# A Nanobody Against the ParE Toxin: Reading a Helix and a Strand

## The site and the starting design

A glutamate stands on a helix of the target, a negative charge beside a greasy leucine, and any binder that settles here has to satisfy both. The target is ParE, from Verrucomicrobiales, the toxin half of a toxin–antitoxin pair. The binder is a nanobody, a single antibody domain that makes contact mainly through three loops, CDR1 to CDR3. Structures and outcomes alike, whether gains, losses or ties, are computed estimates rather than measurements.

Target sequence: MAFEVITHPEVLEELDEAMTYLQGRSLWSAERLLGEYDSHIAKITASPSGYHFVYREYRRINLKRFSYHVIYRVRDTSIYVIALAHDKRHPDYWKHHIQDEEQG

Starting binder sequence: QVQLQESGGGLVQPGGSLTLSCAASGYTFSDYIMGWFRQAPGKENEGVAAILVRLGYTTYADSVKGRFTISRDNAKDTVYLRMNSLKPEDTAIYYCASSRFFSLSVSEYKYWGQGTQVTVSS

The predicted pose of the binder on its target:
């Protein structure tokens, strides 16, 4: 059963900000970040329940070469990606994204 | 009220090209994700392409990657679907839709246009 990926728009803004920063230092690093992000979305899709909870029904997967992690949850046959967070960012910053998801 | 109006459909030969347009009104265009969907006779509605209007990020169904391009013109509140290398299998009614979430999932799209017919026949 294939899972559909549904992405909070703030995740794409966070990805864009990270890539823009890296692009100013190394184009290769920005492309690698995008590739790791995509690869980790694929890992979530392949094993949606394979990663640890961090808050209620939300789970976390860490990128390998970058100090970022993805916050997501599973509902029915959908994966909701709600944050791409730098590891040093306040752990609760993304929780207002939950309110946006509940409005949709 | 949100309104979406598609245009640009028609008859085209296999291998041909066609560009669809979707004019949006009644909301702040840049706050939304816009998607193209299609429904062939006897088949379920399926996602074709989506764009995050503000940043220009795009995603495509595997069946159209490399052939179709979604784009936007924020000055005209319009999204486009450029379809190249068209095949008979691309024959469908094409719908423009809007969502608050970046997805190709039909269920995530709240506002829909009326549709425009694309027919690819030899």
């Amino acid at each position: 059963m294939a899972f559909e990926v549904i992405t909070h728009p703030e995740v794409l803004e966070e990805l864009d900000e990270a890539m823009t920063y890296l692009q100013g230092r190394s184009l290769w690093s920005a492309e690698r970040l995008l590739g790791e992000y995509d690869s980790h979305i694929a890992k979530i899709t392949a094993s949606p329940s394979g990663y640890h909870f961090v808050y209620r029904e939300y789970r976390r997967i860490n990128l390998k070469r970058f100090s970022y992690h993805v916050i997501y949850r599973v509902r029915d046959t959908s994966i909701y990606v709600i944050a791409l967070a730098h590891d040093k960012r306040h752990p609760d910053y993304w929780k207002h994204h939950i309110q946006d998801e509940e409005q949709g | 009220q949100v309104q979406l109006q598609e245009s640009g459909g028609g008859l085209v030969q296999p291998g041909g090209s066609l560009t669809l347009s979707c004019a949006a009104s009644g909301y702040t265009f840049s706050d939304y994700i816009m998607g193209w969907f299609r429904q062939a006779p006897g088949k379920e509605n399926e996602g074709v392409a989506a764009i995050l209007v503000r940043l220009g990020y795009t995603t495509y169904a595997d069946s159209v990657k490399g052939r179709f391009t979604i784009s936007r013109d924020n000055a005209k509140d319009t999204v486009y679907l450029r379809m190249n290398s068209l095949k008979p299998e691309d024959t469908a009614i094409y719908y423009c839709a809007s969502s608050r979430f970046f997805s190709l999932s039909v269920s995530e799209y709240k506002y829909w246009g009326q549709g425009t017919q694309v027919t690819v026949s030899s």

Residues are numbered sequentially along each chain as shown. The glutamate is target Glu13, and its greasy neighbor is target Leu12. In the starting model, binder Arg54 forms a salt bridge with Glu13, while binder Leu52 and Tyr57 cover Leu12. From CDR3, binder Phe101, Phe102, Ser103, Ser105 and Glu108 reach the target's strands, chiefly around Ile6 and Thr7. Binder Ile33, in CDR1, rests on target Pro9.

## The leucine face of the helix and the strand at Thr7

The first design carries p.Tyr57Asn in CDR2 and p.Arg100Glu in CDR3. The way I see it, this pair is a predicted loss for binding, plain in size, so the starting design remains the best design so far. Binder Tyr57 lies against target Leu12 and Asp16, whereas Arg100 only grazes Pro9. The model settles on no reliable placement for either new residue. Asparagine is smaller and more polar than tyrosine, which probably leaves Leu12 less well covered, though the pair cannot be separated.

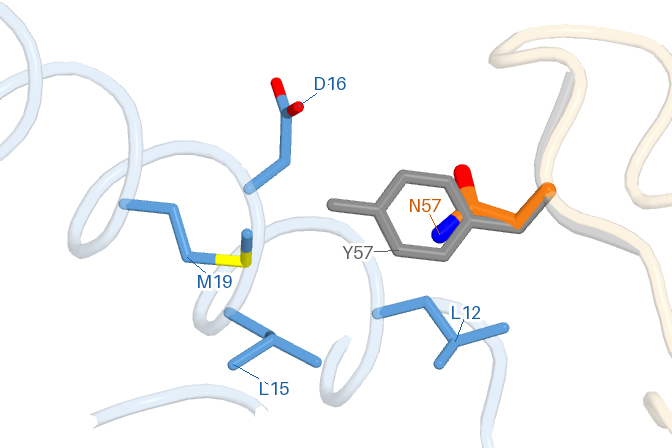
Binder p.Tyr57Asn laid onto the earlier design's pose, with the old side chain gray, the new one orange and target residues Leu12, Leu15, Asp16 and Met19 blue. Here and below, any dashes link polar atoms that lie close in one sampled model; only those that persist from model to model count as bonds in the text.

The next design carries p.Leu55Met in CDR2 and p.Phe102Glu in CDR3. The double variant is predicted to bind the target worse, by a plain margin, and is set aside. Binder Leu55 sits against target Glu13 and Asp16. Phe102 covers Thr7 and Leu12, and its backbone hydrogen-bonds with the backbone of Thr7. Neither replacement has a dependable modelled position. A charged glutamate is likely a poor partner for greasy Leu12, but methionine may share the blame.

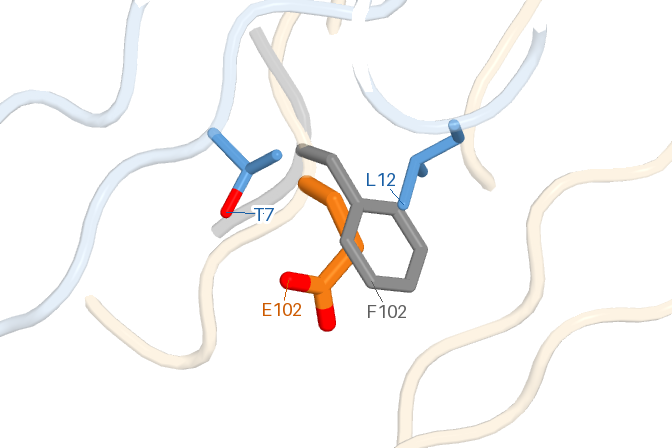
Binder p.Phe102Glu beside target residues Thr7 and Leu12.

Position 102 is then changed alone, with p.Phe102Leu. Following this substitution, the binder–target complex shows impaired predicted binding, again by a plain margin, and the starting design still leads. The phenylalanine it replaces covers target Thr7 and Leu12 and holds the backbone pairing with Thr7; the leucine has no trustworthy placement. Leucine is hydrophobic too, so greasiness alone does not seem to be enough here. The missing aromatic ring is the likelier reason.

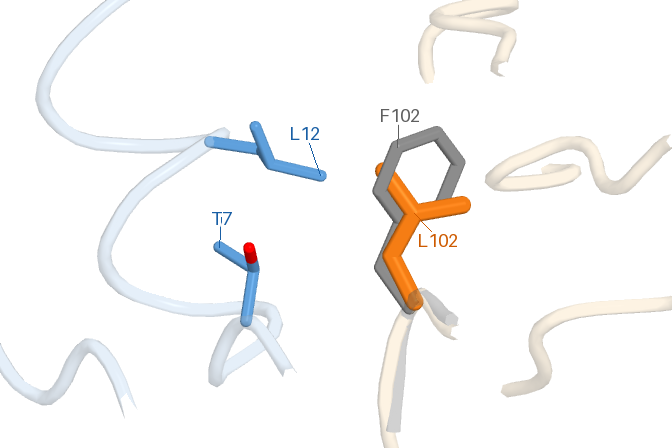
Binder p.Phe102Leu beside target residues Thr7 and Leu12.

The following design combines p.Tyr57Phe and p.Phe102Tyr. Given these substitutions, the model would expect binding that is plainly improved, and this becomes the best design so far. Binder Phe57 keeps the contacts with target Leu12 and Asp16 and adds Leu15. Tyr102 preserves everything Phe102 did, including the backbone pairing with Thr7, and binder Ser105 now also touches Ile6. Phenylalanine, lacking tyrosine's hydroxyl, probably suits the two leucines better, although the pair is only tested together.

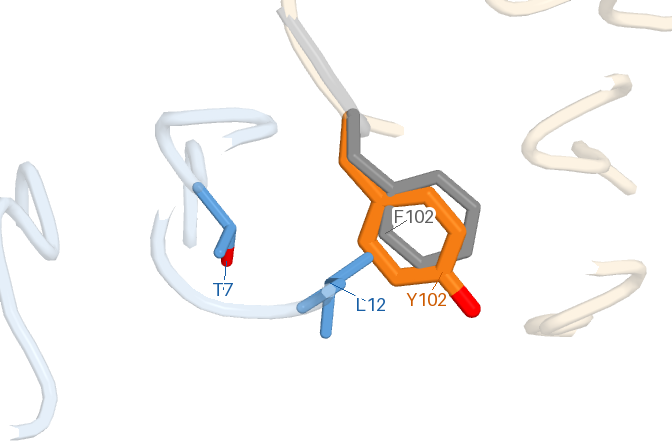
Binder p.Phe102Tyr beside target residues Thr7 and Leu12.

## The strand at Glu4 and Ile6, and the helix at Glu13

In CDR3, p.Ser105Asn joins p.Glu108Leu. Together, these mutations severely compromise predicted affinity for the target, and the best design so far is unchanged. Binder Ser105 hydrogen-bonds to target Glu4 and touches Ile6, which Glu108 also covers. Neither new side chain finds a confident place. Leucine might be expected to suit Ile6, but it gives up glutamate's charge and hydrogen-bonding ability, a plausible cost on this partly polar strand. How much each substitution contributes stays open.

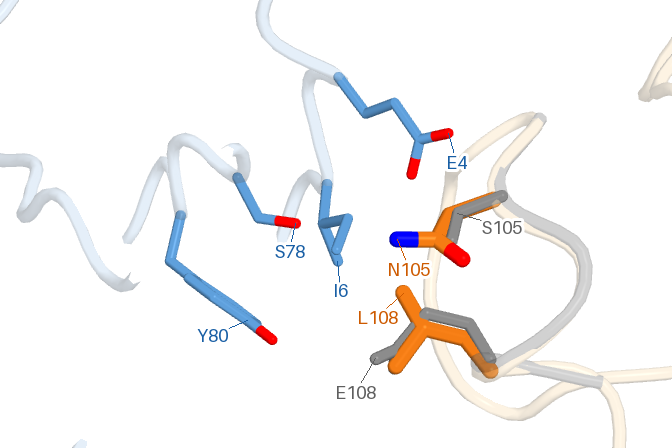
Binder p.Ser105Asn and p.Glu108Leu laid onto the earlier design's pose, beside target residues Glu4, Ile6, Ser78 and Tyr80.

Attention moves to CDR2, where p.Leu52Tyr is made alone. The way I see it, this substitution is a large predicted gain for binding, and its design becomes the best design so far. Binder Leu52 touches only target Leu12. Tyr52 covers Pro9, Leu12 and Glu13 and adds a hydrogen bond to Glu13, while Ser105 loses its touch on Ile6. Tyrosine joins a broad ring to a polar hydroxyl, which likely suits a site where greasy and charged residues adjoin.

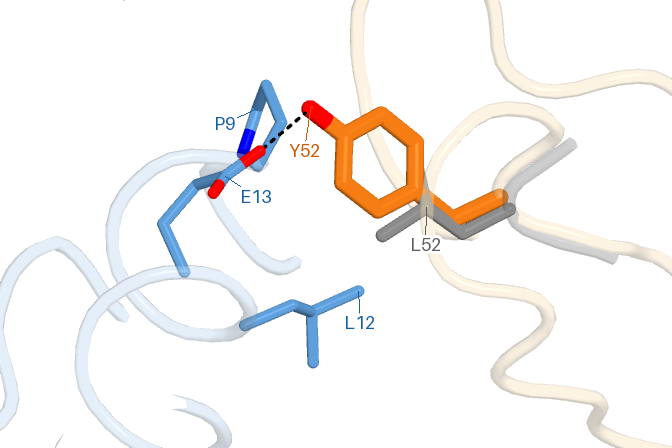
Binder p.Leu52Tyr beside target residues Pro9, Leu12 and Glu13.

Two charge-preserving changes come next, p.Arg54Lys in CDR2 and p.Glu108Asp in CDR3. The double variant is predicted to bind the target far worse, and it is not carried forward. Binder Lys54 keeps the salt bridge with target Glu13 and even rests against it. Asp108 still touches Ile6 but loses the hydrogen bond that Glu108 makes to Tyr80. Aspartate's shorter side chain may fall short of Tyr80, though lysine's part in the drop cannot be excluded.

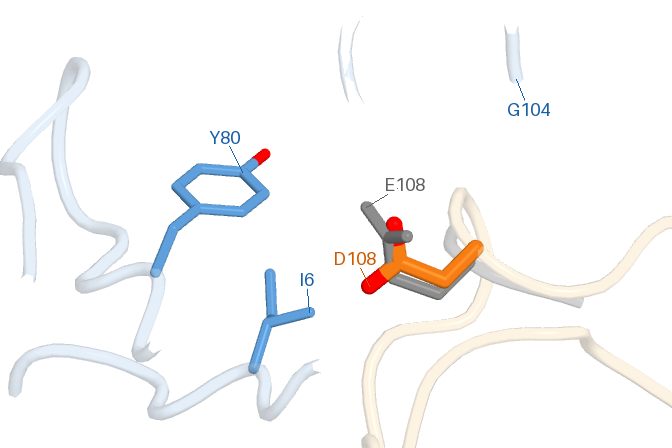
Binder p.Glu108Asp beside target residues Ile6, Tyr80 and Gly104.

## Pro9 and Thr7, where CDR1 and CDR3 approach

The next design pairs p.Ile33Ser in CDR1 with p.Tyr102Trp in CDR3. Following these substitutions, the binder–target complex shows improved predicted binding, by a plain margin, and it becomes the best design so far. Binder Ser33 gives up the contact Ile33 had with target Pro9, which Tyr52 still covers. Trp102 keeps the same partners as Tyr102, Thr7 and Leu12, along with the backbone pairing. Elsewhere, Ser105 regains Ile6 and Glu108 now rests on Tyr80. Tryptophan's larger aromatic surface may help, but the two changes are not separated.

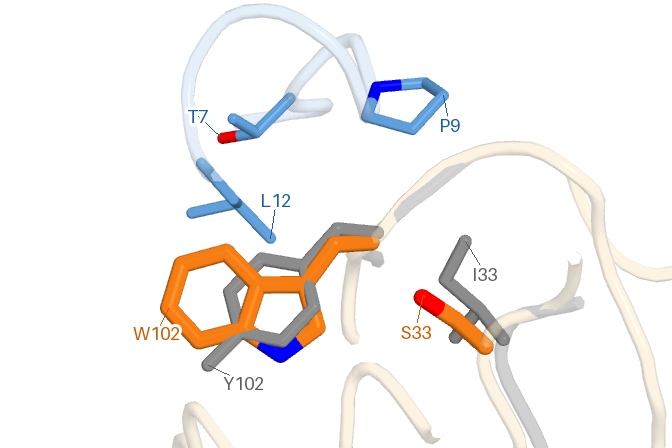
Binder p.Tyr102Trp and p.Ile33Ser beside target residues Thr7, Pro9 and Leu12.

## The CDR2 rings and the pocket around Phe101

Both CDR2 rings change in the next design, through p.Tyr52Arg and p.Phe57Leu. Given this pair, the model would expect binding that is greatly diminished, so the previous best stands. Binder Tyr52 covers target Pro9, Leu12 and Glu13, with a hydrogen bond to Glu13; Phe57 covers Leu12, Leu15 and Asp16. No credible placement emerges for either replacement. Arginine could in principle attract Glu13, so the likelier cost is the loss of aromatic surface.

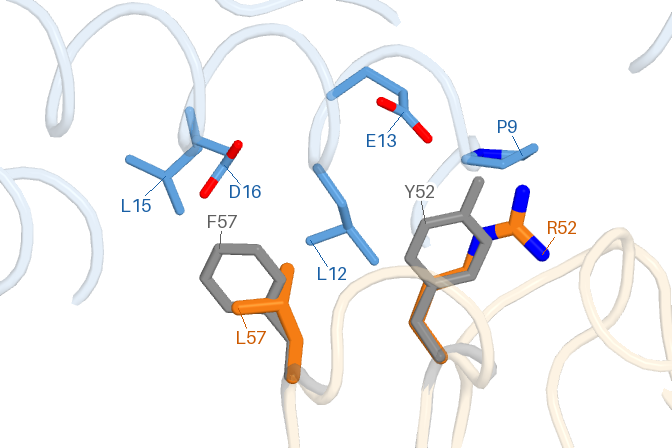
Binder p.Tyr52Arg and p.Phe57Leu laid onto the earlier design's pose, beside target residues Pro9, Leu12, Glu13, Leu15 and Asp16.

Another design joins p.Tyr52Lys in CDR2 to p.Phe101Gly in CDR3. These mutations heavily compromise predicted affinity for the target, and the best design so far keeps its place. Binder Phe101 reaches across target Ile6, Thr7, His8, Asp100 and Glu101, more residues than any other binder side chain touches. The model cannot place Lys52 or Gly101 reliably. Glycine has no side chain to fill that space, a probable cause of at least part of the loss.

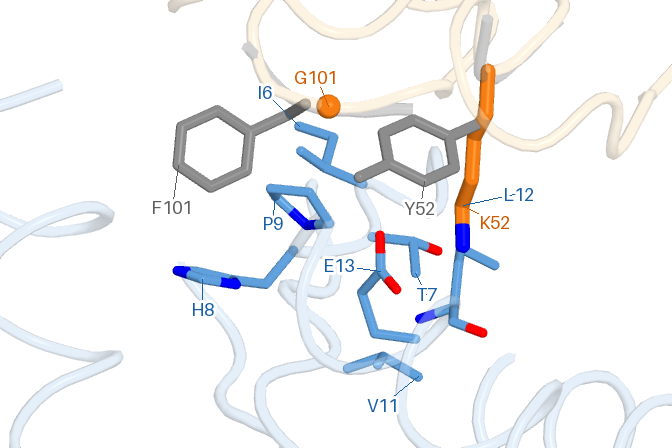
Binder p.Phe101Gly and p.Tyr52Lys laid onto the earlier design's pose, beside target residues Ile6, Thr7, His8, Pro9, Val11, Leu12 and Glu13.

The same two positions change again, now to p.Tyr52Met and p.Phe101Ala. The way I see it, this pair is a large predicted loss for binding, and nothing is carried forward. The contacts at stake are those of binder Tyr52 with target Pro9, Leu12 and Glu13, and those of Phe101 around Ile6 and His8. Both new residues lack a settled pose. Methionine is greasy but cannot hydrogen-bond through a hydroxyl as tyrosine can, and this may matter beside Glu13.

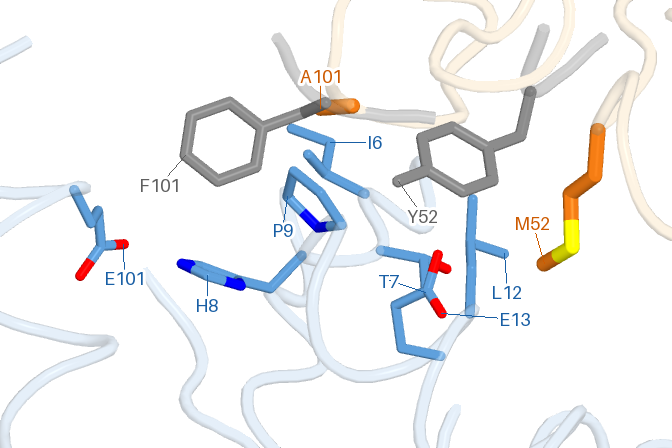
Binder p.Phe101Ala and p.Tyr52Met beside target residues Ile6, Thr7, His8, Pro9, Leu12, Glu13 and Glu101.

## From the helix acids back to the strand

The design that follows carries p.Leu55Asn in CDR2 and p.Ser103Val in CDR3. The double variant is predicted to bind the target far worse, leaving the best design so far as it was. Binder Leu55 lies along target Glu13 and Asp16, and Ser103 touches Ile6. Neither Asn55 nor Val103 has a convincing modelled position. Asparagine gives up leucine's hydrophobic surface, a possible reason, but valine's share is unknown.

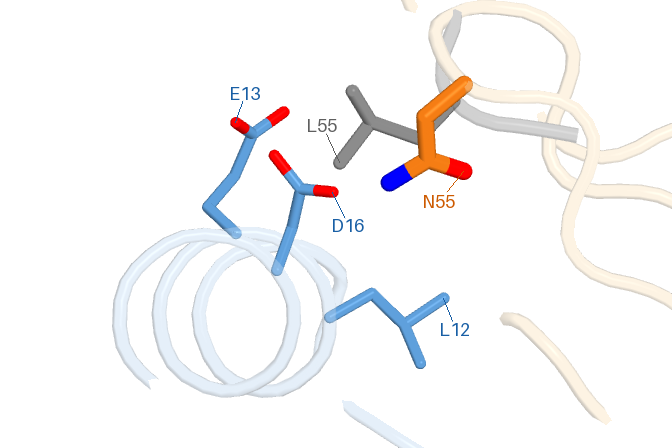
Binder p.Leu55Asn laid onto the earlier design's pose, beside target residues Leu12, Glu13 and Asp16.

Next, p.Phe57Tyr restores the starting residue at position 57, alongside p.Ser103Arg. Following these substitutions, the binder–target complex shows severely impaired predicted binding, and Phe57 and Ser103 are retained. Binder Phe57 covers target Leu12, Leu15 and Asp16, and Ser103 touches Ile6. Neither newcomer is placed with confidence. Since Tyr57 already served in the starting design, long, charged arginine against greasy Ile6 is a reasonable suspect, though not an isolated one.

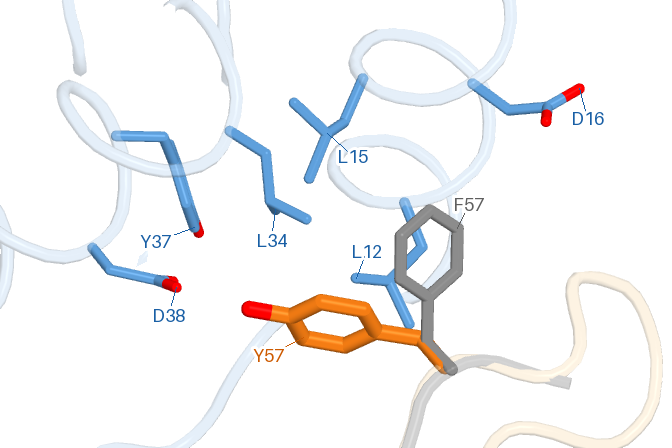
Binder p.Phe57Tyr laid onto the earlier design's pose, beside target residues Leu12, Leu15, Asp16, Leu34, Tyr37 and Asp38.

Within CDR3, p.Phe101Ile is combined with p.Glu108Tyr. Given both, the model would expect binding that is much diminished, and the design is dropped. Binder Phe101 spans target residues from Ile6 to Glu101, while Glu108 covers Ile6 and Tyr80 and hydrogen-bonds to Tyr80. The replacements have no firm placement. Isoleucine is hydrophobic but not aromatic, and that may be too little for this broad contact; the change at 108 confounds the reading.

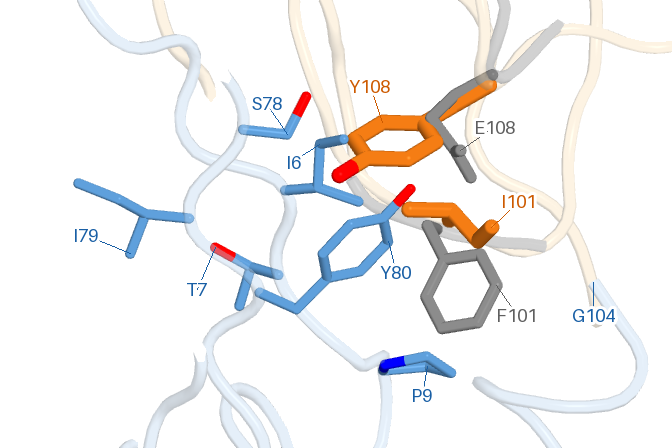
Binder p.Phe101Ile and p.Glu108Tyr laid onto the earlier design's pose, beside target residues Ile6, Thr7, Pro9, Ser78, Ile79, Tyr80 and Gly104.

A further design has p.Phe57Met in CDR2 and p.Leu104Asn in CDR3. These mutations strongly compromise predicted affinity for the target, and the standing best is kept. Binder Met57 holds only target Leu12, losing Leu15 and Asp16. Leu55 gains a touch on Leu12, and Ser105 loses Ile6. Position 104 has no steady target contact before or after. Methionine, without a ring, probably covers the helix less fully than phenylalanine.

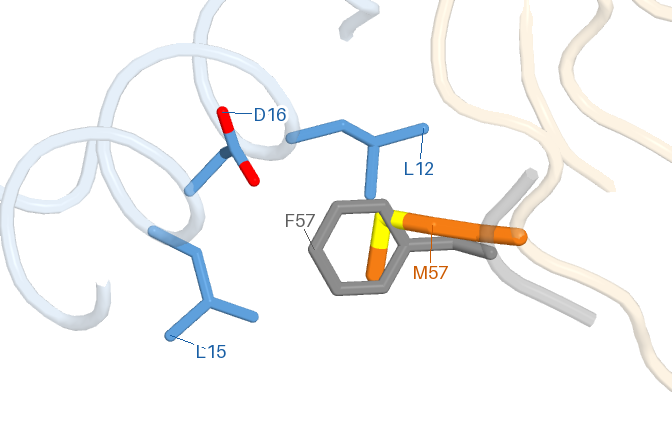
Binder p.Phe57Met beside target residues Leu12, Leu15 and Asp16.

Position 105 is revisited alone, with p.Ser105Arg. The way I see it, this substitution is a predicted loss for binding, plain in size, and serine stays. Binder Arg105 still rests on target Glu4 and Ile6, but it trades the hydrogen bond to Glu4 for one to Ser78. The contacts do not clearly explain the drop, since arginine's charge should be welcome near a glutamate. Its sheer size, where a small serine fits, is one possibility.

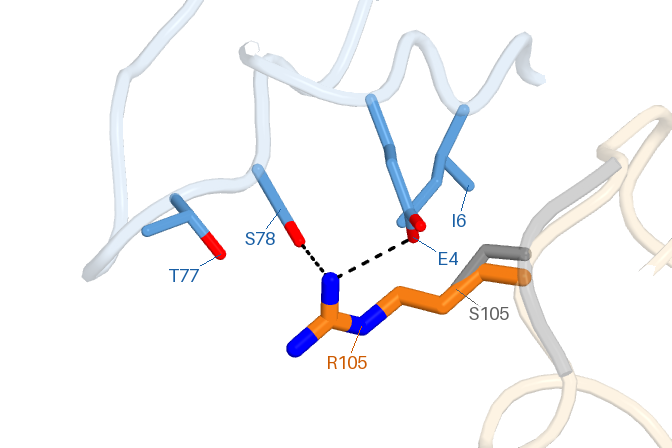
Binder p.Ser105Arg beside target residues Glu4, Ile6, Thr77 and Ser78.

## The overall best design

The overall best is the design that introduced p.Ile33Ser and p.Tyr102Trp, built on the earlier p.Leu52Tyr and p.Tyr57Phe. It is predicted to bind far better than the starting design, and its modelled interface is confident. Whether it binds in reality is unknown.

Final binder sequence: QVQLQESGGGLVQPGGSLTLSCAASGYTFSDYSMGWFRQAPGKENEGVAAIYVRLGFTTYADSVKGRFTISRDNAKDTVYLRMNSLKPEDTAIYYCASSRFWSLSVSEYKYWGQGTQVTVSS

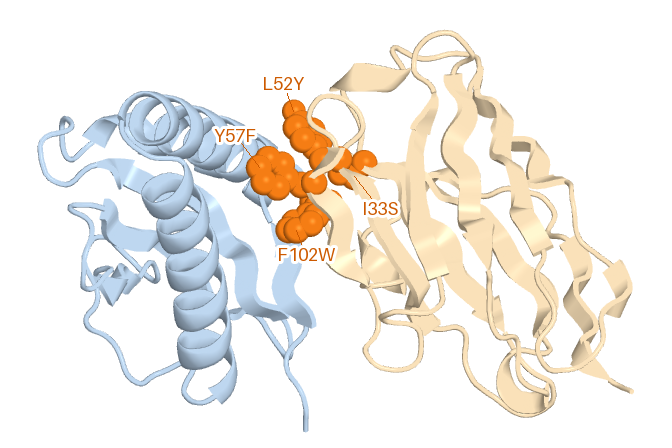
The whole final complex, with the target pale blue, the binder pale orange and the side chains that differ from the start shown as orange spheres.

## What this target wants from a binder

On the helix, the predictions favor aromatic side chains at binder positions 52 and 57. Tyrosine at 52 has the clearest support, because it was tested alone against leucine; it covers target Pro9 and Leu12 and hydrogen-bonds to Glu13. Phenylalanine is favored at 57, over Leu12 and Leu15, though every comparison there came with a second change. Arg54 supplies the salt bridge to Glu13, and Leu55 a hydrophobic contact beside the acids; neither was tested alone.

On the strand, the predictions favor a large aromatic residue at 102, beside target Thr7 and Leu12. Leucine fared worse there by itself, while tryptophan's advantage over tyrosine arrived together with serine at 33. Phenylalanine is favored at 101, since glycine, alanine and isoleucine all accompanied large predicted losses, each with a partner change. Small serines are favored at 103 and 105, and only arginine at 105 was tested alone. Glutamate is favored at 108, where it meets Ile6 and Tyr80. Lys110, which hydrogen-bonds to the backbone of Gly104, was never varied.

What to avoid follows from this: trading the rings for small, flexible or charged side chains, and placing bulk at the serines. Keeping a charge or a greasy character is not, by these predictions, a guarantee that a substitution will be tolerated.